# Swapping side chains on a nanobody against an EfeO-type cupredoxin-like domain

The starting design is a 126-residue nanobody that sits against strands and loops of an EfeO-type cupredoxin-like domain-containing protein from Burkholderiales. All structures and binding outcomes here are computed predictions, not experimental measurements.

Target: MAAVLALGLYVSQAVAQESPVVSIKEFMFVPMSTTIKAGSTVTWKNLDDEAHSIIAEGGLFRSDALDQNGTFSFRFDKPGVYKVVCGLHPNMKETITVE

Starting design: QVQLVESGGGLVQAGGSLRLSCAASGNILSVGLMGWYRQTPGSQRELVATIYIDRGTGAGNTNYVDSVKGRFTISGDNAKNTVYLQMSSLKPEDTAVYYCNLFQVDTILGREYDYWGQGTQVTVSS

Co-folded model of the target and the binder:
């Protein structure tokens, strides 16, 4: 039945249609590795008292400094592997994989 | 709906060792941070050590406050949902109430959950 296959495809498409949130806590990105489909938007939320910023290596985007509870969002349209760092704390790193 | 149960605190002489344990039960998710904080009267709670948890990848990145580096070790046992703090070369200034923390992320709902234990007293006599 086409409806049953559509439910299976819907579960797969739900992963692609998610708008994941990456938390910043205790000077770490949580998760440190996120996989999304092209066209998805990622939102970062700073949970630390310390300011953090969101920078793609290679220059795709750069947020302003985020105070506590500050957020930044970016839509990833092109497949690839993107390394993201905090500009204020360069040892804070994560990877966004866009499929 | 997460419960954290701490154990291992007590009185110890300077230079001694203690091992704290924190067992988590309930709705434990696959990605999060566990760790230890401490607090003395009149001060804010401060970070001691954290361990990153990703049950899918097995990641175990750790972080320590400078004052405990080389003396304290955080470790985890994913099968028991338990983290440990091995404290050695203890000093009187390590005296505090030690709190276990679990921060976890529901990646489907995009929600964060932050749980705290009740605290366990560590007292280091000179």
């Amino acid at each position: 039945m086409a409806a049953v296959l559509a439910l299976g495809l819907y579960v797969s498409q739900a992963v692609a249609q998610e708008s994941p949130v990456v938390s910043i806590k205790e000077f770490m990105f949580v998760p440190m590795s996120t996989t999304i489909k092209a066209g998805s938007t990622v939102t970062w939320k700073n949970l630390d008292d310390e300011a953090h910023s969101i920078i793609a290596e290679g220059g795709l985007f750069r947020s302003d400094a985020l105070d506590q509870n500050g957020t930044f969002s970016f839509r990833f349209d092109k497949p690839g592997v993107y390394k993201v760092v905090c500009g204020l704390h360069p040892n804070m790193k994560e990877t966004i994989t866009v499929e | 709906q997460v419960q954290l149960v701490e154990s291992g605190g007590g009185l110890v002489q300077a230079g001694g060792s203690l091992r704290l344990s924190c067992a988590a039960s309930g709705n434990i998710l696959s990605v999060g941070l566990m760790g230890w904080y401490r607090q003395t009267p009149g001060s804010q709670r401060e970070l001691v050590a954290t361990i990153y948890i990703d049950r899918g990848t097995g990641a175990g990145n750790t972080n320590y406050v400078d004052s405990v580096k080389g003396r304290f070790t955080i470790s985890g046992d994913n099968a028991k949902n338990t983290v440990y703090l091995q404290m050695s070369s203890l000093k009187p200034e390590d005296t505090a109430v030690y709190y276990c923390n679990l921060f976890q992320v529901d990646t489907i709902l995009g929600r964060e959950y932050d749980y705290w234990g009740q605290g366990t007293q560590v007292t280091v006599s000179s």

Numbering is sequential along each chain, with no antibody scheme. The binder's L33 (CDR1), Y52 (CDR2) and F103 (CDR3) gather around target V30. Binder Y37, L47 and T50 meet target E26, while binder D114 forms a salt bridge with target K25.

## G to Y at position 32, T to V at position 107

Binder G32 only grazes target V30, and T107 in CDR3 rests on target P31. The double variant shows essentially unchanged predicted binding, so the start remains the running best.

Y32 finds no steady partner, while V107 adds packing on target P20 and a backbone-to-backbone hydrogen bond with target V21. Contacts elsewhere come and go, and the effects may cancel.

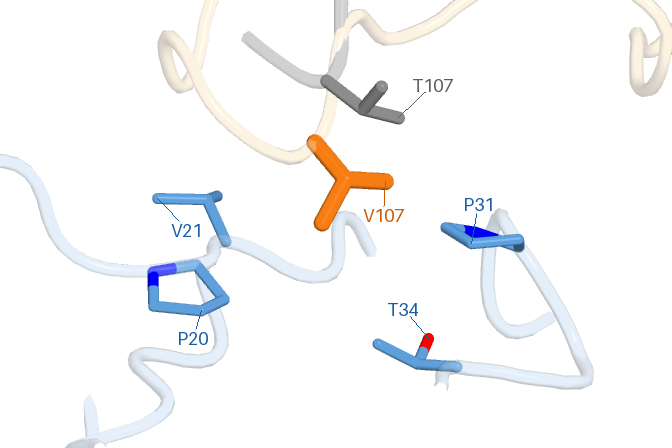
T to V at position 107, with the old side chain gray, the new one orange, and target P20, V21, P31 and T34 blue. The close-ups each come from a single predicted structure, whose polar contacts are dashed; only those that persist from model to model count as bonds in the text.

## T to Q at position 107

This swap replaces the same threonine, on target P31, by itself. All told, the glutamine variant is predicted to bind more strongly and becomes the running best.

Q107 keeps that contact, packs against target P20 and V21, and hydrogen-bonds to T34 and the V21 backbone. Its longer side chain probably carries an amide to partners that threonine cannot reach.

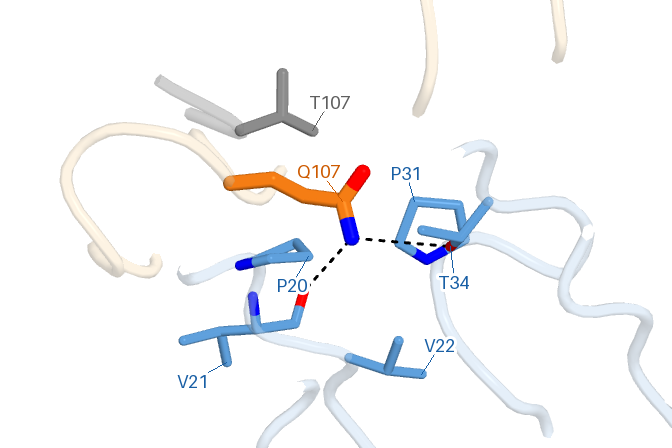
T to Q at position 107, beside target P20, V21, P31 and T34.

## V to I at position 105

V105 in CDR3 just brushes target V21, S23 and V30. The way I see it, isoleucine is a predicted gain for binding, and it carries forward.

I105 settles against target V21 and V30, and binder Q107 gains a backbone-to-backbone hydrogen bond with V21. The extra carbon plausibly closes a small gap.

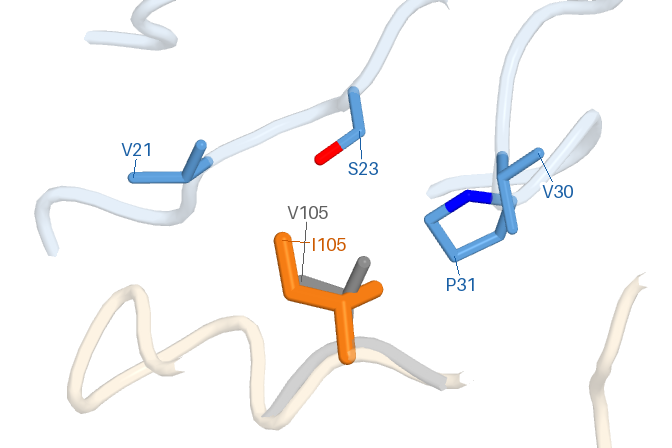
V to I at position 105, near target V21, S23 and V30.

## L to F at position 33

In the running best, binder L33 lies against target K25, E26, M28 and V30. With phenylalanine there, contact with the target should weaken sharply, so leucine stays.

The variant cannot be placed reliably on the target. I suspect the rigid ring is too bulky for the space leucine fills.

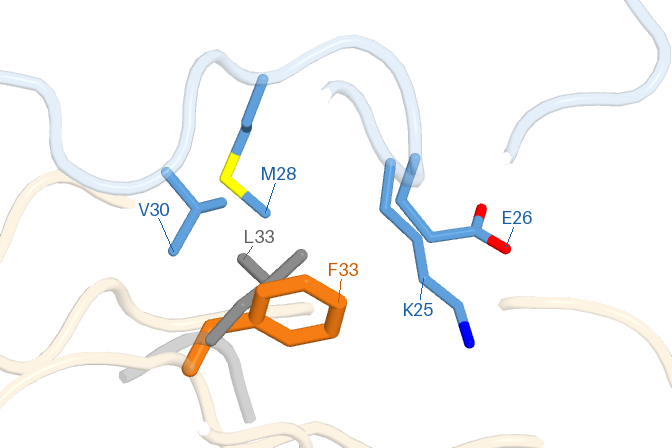
L to F at position 33, among target K25, E26, M28 and V30.

## Y to V at position 52

Binder Y52 covers target V30, P31 and M32 and hydrogen-bonds to the M32 backbone. Checked in silico, valine looks like a major downgrade and is dropped.

No dependable binding arrangement emerges. A short side chain that branches next to the backbone may fit this spot poorly.

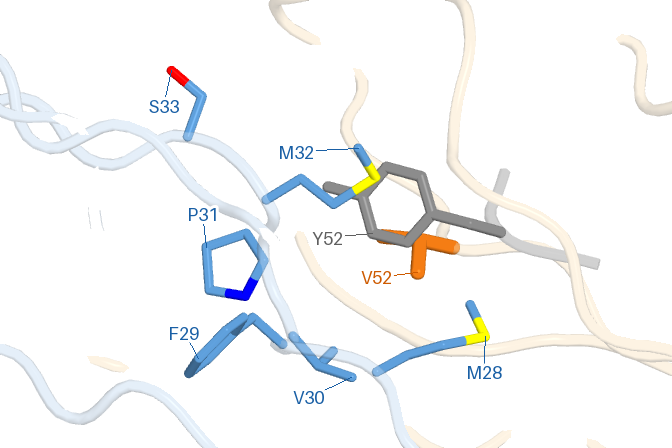
Y to V at position 52, beside target V30, P31 and M32.

## L to V at position 33

This swap shortens the leucine touching target K25, E26, M28 and V30. The valine variant shows poorer predicted binding and is set aside.

V33 holds target M28 and V30 but loses K25 and E26, and binder L47 also comes off E26. Hydrophobic character apparently needs leucine's reach here.

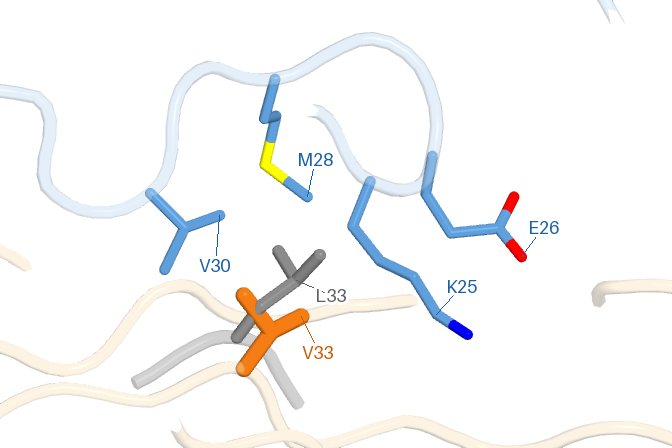
L to V at position 33, facing target K25, E26, M28 and V30.

## F to E at position 103

Binder F103 nestles among target S23, K25, V30 and L47. All told, the glutamate variant is expected to bind far more weakly, so F103 remains.

Its placement on the target is uncertain. Glutamate could in principle pair with the lysine, but losing a broad nonpolar face probably costs much more.

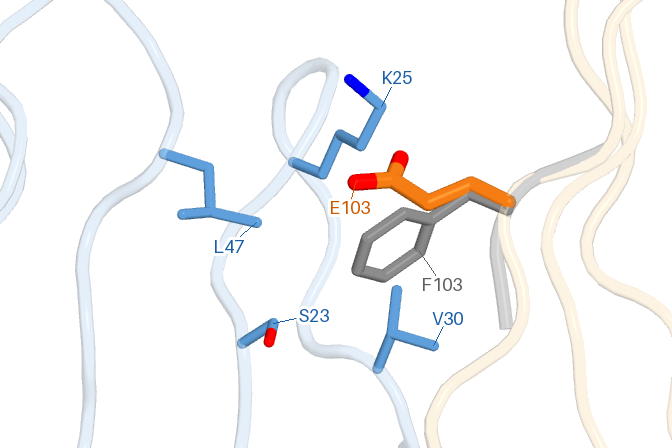
F to E at position 103, laid onto the earlier design's pose, with target S23, K25, V30 and L47.

## T to V at position 50, D to F at position 114

Binder T50 leans on target E26, and D114 by now makes only glancing contact with target K25. I read the pair as a predicted gain for binding, and both swaps join the running best.

V50 still meets target E26, and F114 packs against K25, presumably along its hydrocarbon stem. Binder L33 loses target M28, and binder I105 loses target V30. Neither swap is tested alone, so the credit cannot be divided.

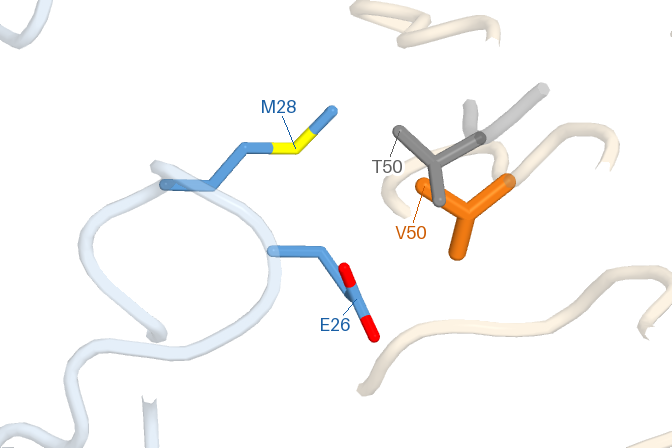
T to V at position 50, next to target E26 and M28.

## G to S at position 110

G110 in CDR3 skims target V21. When serine is swapped in, contact with the target should weaken, so glycine stays.

S110 packs on target V21 and hydrogen-bonds to the S19 backbone. However, binder I105 shifts from V21 to V30, and binder Q107 loses its P20 packing and backbone pairing with V21. The local gains seem to come at the loop's expense.

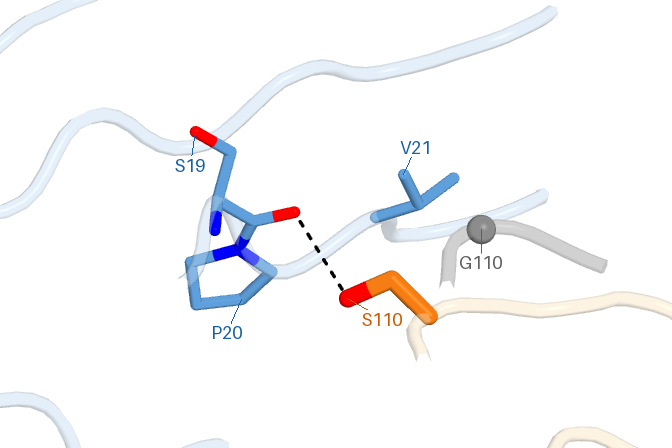
G to S at position 110, near target S19, P20 and V21.

## V to Y at position 31, Y to W at position 52

Binder V31 touches target P31, while Y52 spans target V30 through M32. Checked in silico, this pair looks like a large downgrade and is discarded.

Both new rings keep the old packing partners, but W52 lacks the hydrogen bond to the target M32 backbone. That loss need not explain the drop, since added bulk at either position could be responsible.

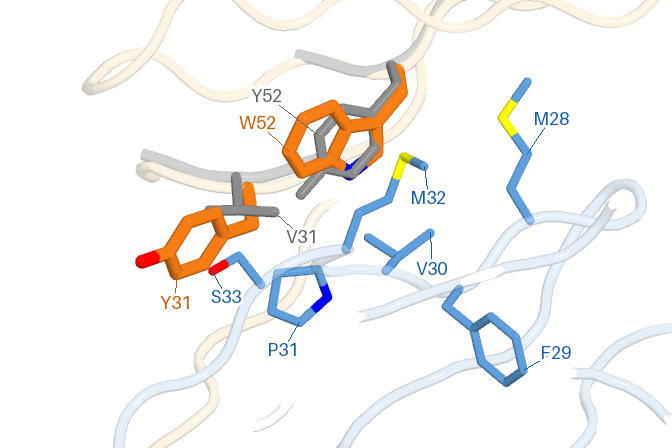
Y to W at position 52 and V to Y at position 31, around target V30, P31 and M32.

## E to M at position 112

E112 in CDR3 now lies against target K45 and L47, forming a salt bridge with K45. The methionine variant shows much poorer predicted binding and is not kept.

There is no trustworthy complex to inspect. Methionine can pack but has no charge, making the lost salt bridge the likely cause.

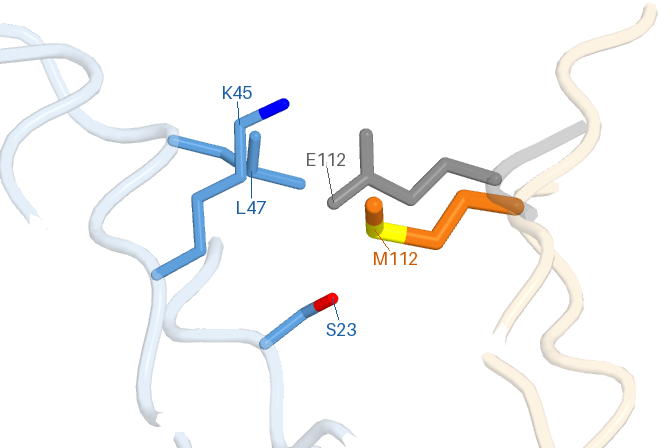
E to M at position 112, laid onto the earlier design's pose, with target S23, K45 and L47.

## L to A at position 33, Y to F at position 52

Binder L33 contacts target K25, E26 and V30, and Y52 both packs and hydrogen-bonds at target M32. Overall, this design is predicted to bind far more weakly, and neither swap survives.

Its binding geometry is unresolved. Alanine removes most of a side chain and phenylalanine removes a hydroxyl. The earlier valine at 33 makes me suspect the alanine, but this design cannot separate them.

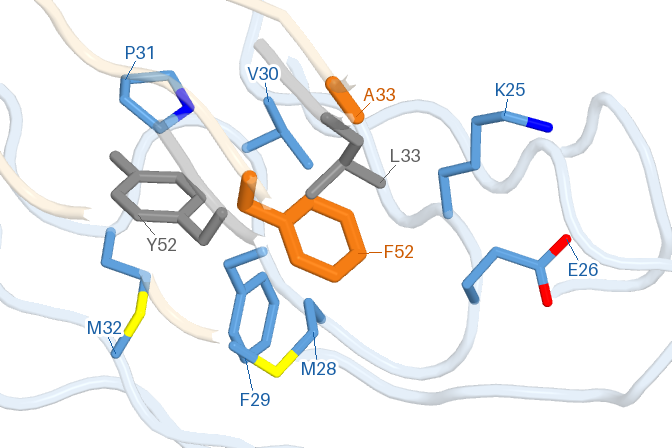
Y to F at position 52 and L to A at position 33, with target K25, E26, V30 and M32.

## I to W at position 108

I108 in CDR3 hardly reaches target S19. As I see it, tryptophan is a gain for modelled binding, and this design becomes the running best.

W108 lies against target E18, P20 and I36. The broad indole probably extends the interface onto unused surface, and it displaces no other contacts.

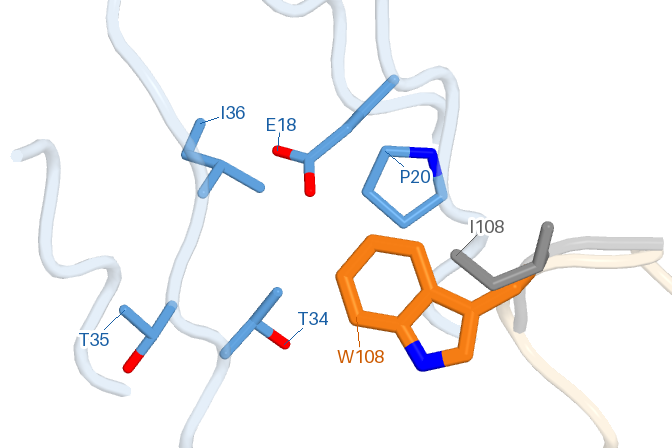
I to W at position 108, beside target E18, P20 and I36.

## I to N at position 105

Binder I105 currently rests on target V21. With asparagine in its place, predicted binding should stay about level, and the running best keeps isoleucine.

N105 hydrogen-bonds to the backbones of target V21 and V30, and both touches and hydrogen-bonds to S23. These bonds may just repay the lost hydrophobic contact and the cost of stripping water from an amide.

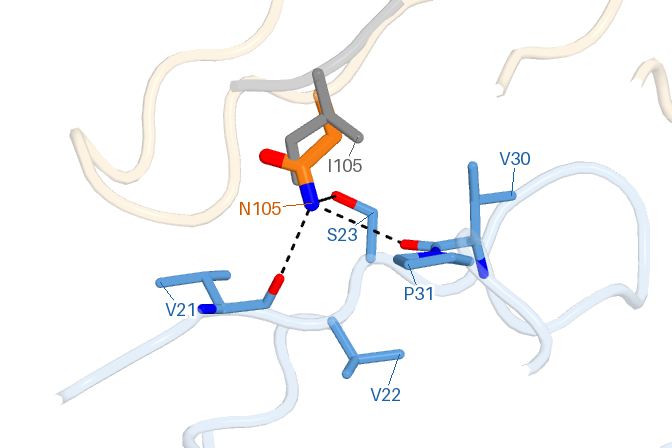
I to N at position 105, near target V21, S23 and V30.

## L to H at position 33

Here a polar ring replaces the leucine on target K25, E26 and V30. Checked in silico, histidine looks like a severe downgrade, so leucine remains.

H33 packs only on target M28, and binder V50, I105 and E112 each lose packing. Such scattered losses suggest that a poor fit here shifts the whole nanobody.

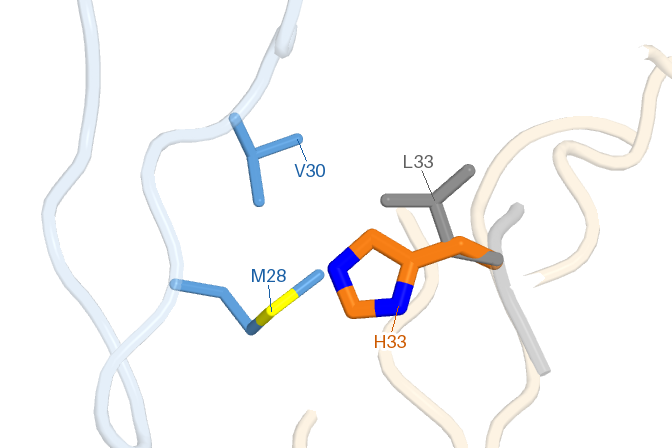
L to H at position 33, with the old binder laid onto the new pose, near target M28 and V30.

## F to T at position 103

This swap removes the ring contacting target S23, K25, V30 and L47. The threonine variant shows far poorer computed binding and is dropped.

No convincing bound structure results. Since neutral threonine fares badly just as glutamate does, the missing ring is a likelier cause than charge alone.

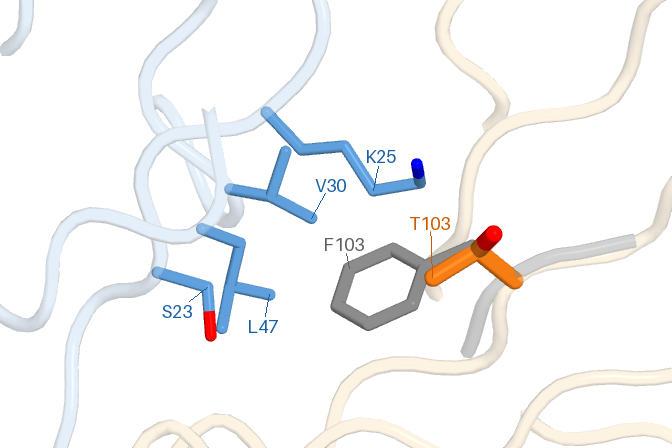
F to T at position 103, laid onto the earlier design's pose, with target S23, K25, V30 and L47.

## Y to L at position 52

Binder Y52 still covers target V30, P31 and M32, with its hydrogen bond intact. All told, the leucine variant is predicted to bind about the same, and tyrosine stays.

L52 packs on target V30 and M32 without the hydrogen bond, while neighboring contacts reshuffle. That bond therefore looks dispensable when a suitably shaped hydrophobic side chain covers the patch.

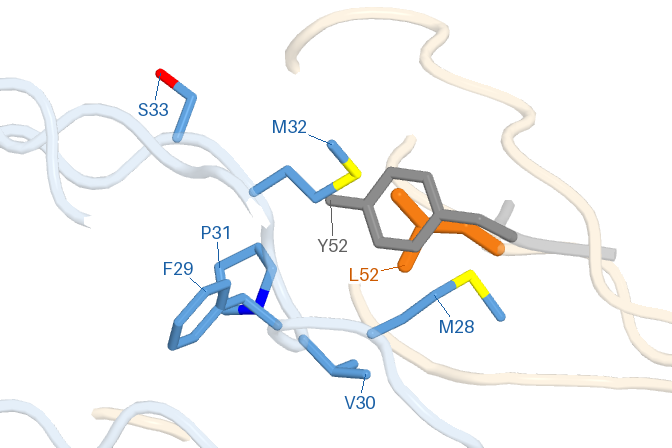
Y to L at position 52, facing target V30, P31 and M32.

## G to A at position 32, L to S at position 33

Binder G32 brushes target V30, and L33 sits on target K25, E26 and V30. To my eye, the pair is a heavy predicted loss for binding, and neither swap carries forward.

A32 has no stable contact. S33 trades leucine's packing for a hydrogen bond to target E26, and binder Y37 and V50 gain contacts. These probably cannot replace leucine, though losing glycine's flexibility could also matter.

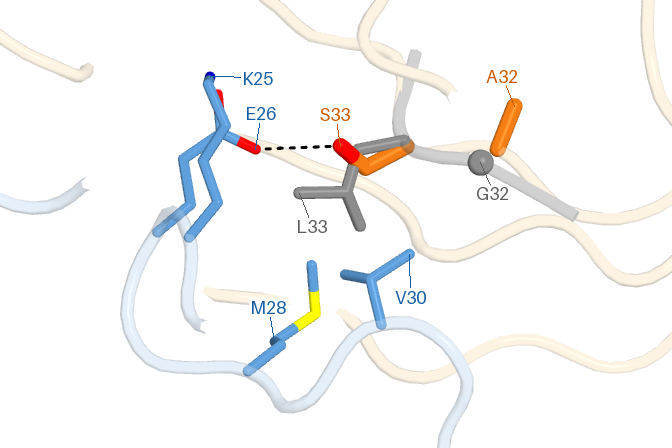
L to S at position 33 and G to A at position 32, near target K25, E26 and V30.

## Y to S at position 52

This swap takes away the ring lying over target V30, P31 and M32. With serine there, contact with the target should weaken, so the running best is unchanged.

S52 only grazes target M28 and M32, and the lost coverage likely outweighs new packing by binder V31 and Y37. The contacts do not explain why serine costs less than valine.

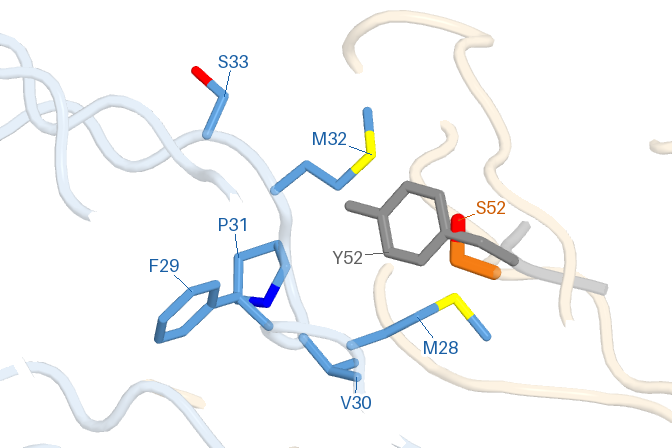
Y to S at position 52, near target M28, V30 and M32.

## The final design and what this target wants

The best design overall carries T to V at position 50, V to I at 105, T to Q at 107, I to W at 108 and D to F at 114. It is predicted to bind far better than the start, with a confidently modelled interface.

Final design: QVQLVESGGGLVQAGGSLRLSCAASGNILSVGLMGWYRQTPGSQRELVAVIYIDRGTGAGNTNYVDSVKGRFTISGDNAKNTVYLQMSSLKPEDTAVYYCNLFQIDQWLGREYFYWGQGTQVTVSS

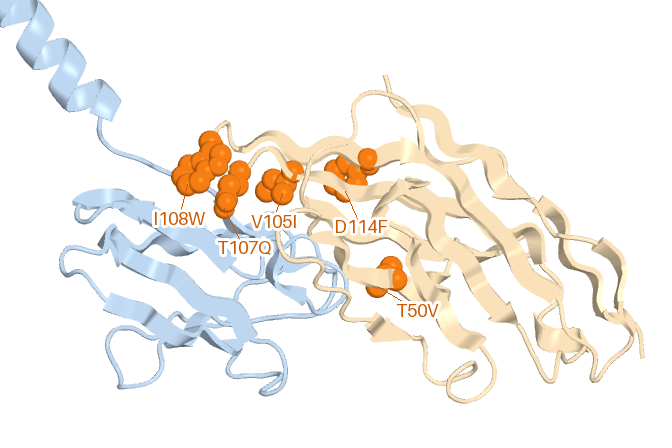
The whole final complex, with the target pale blue, the binder pale orange and side chains that differ from the start as orange spheres.

The predictions favor a closely fitted hydrophobic center around target V30 and the stem of K25. On the binder, that means leucine at 33, phenylalanine at 103, and tyrosine or leucine at 52. They also favor glutamate at 112, opposite target K45, and valine at 50 together with phenylalanine at 114.

Along CDR3, predicted binding benefits from reach: isoleucine or asparagine at 105, glutamine at 107 to hydrogen-bond with target V21 and T34, and tryptophan at 108 to cover target P20 and I36.

The predictions argue against shrinking, enlarging or adding polarity at binder position 33, removing the ring at 103, putting small residues at 52, neutralizing 112, or replacing glycine with serine at 110. A new hydrogen bond is no guarantee of a gain when existing packing is lost to make it.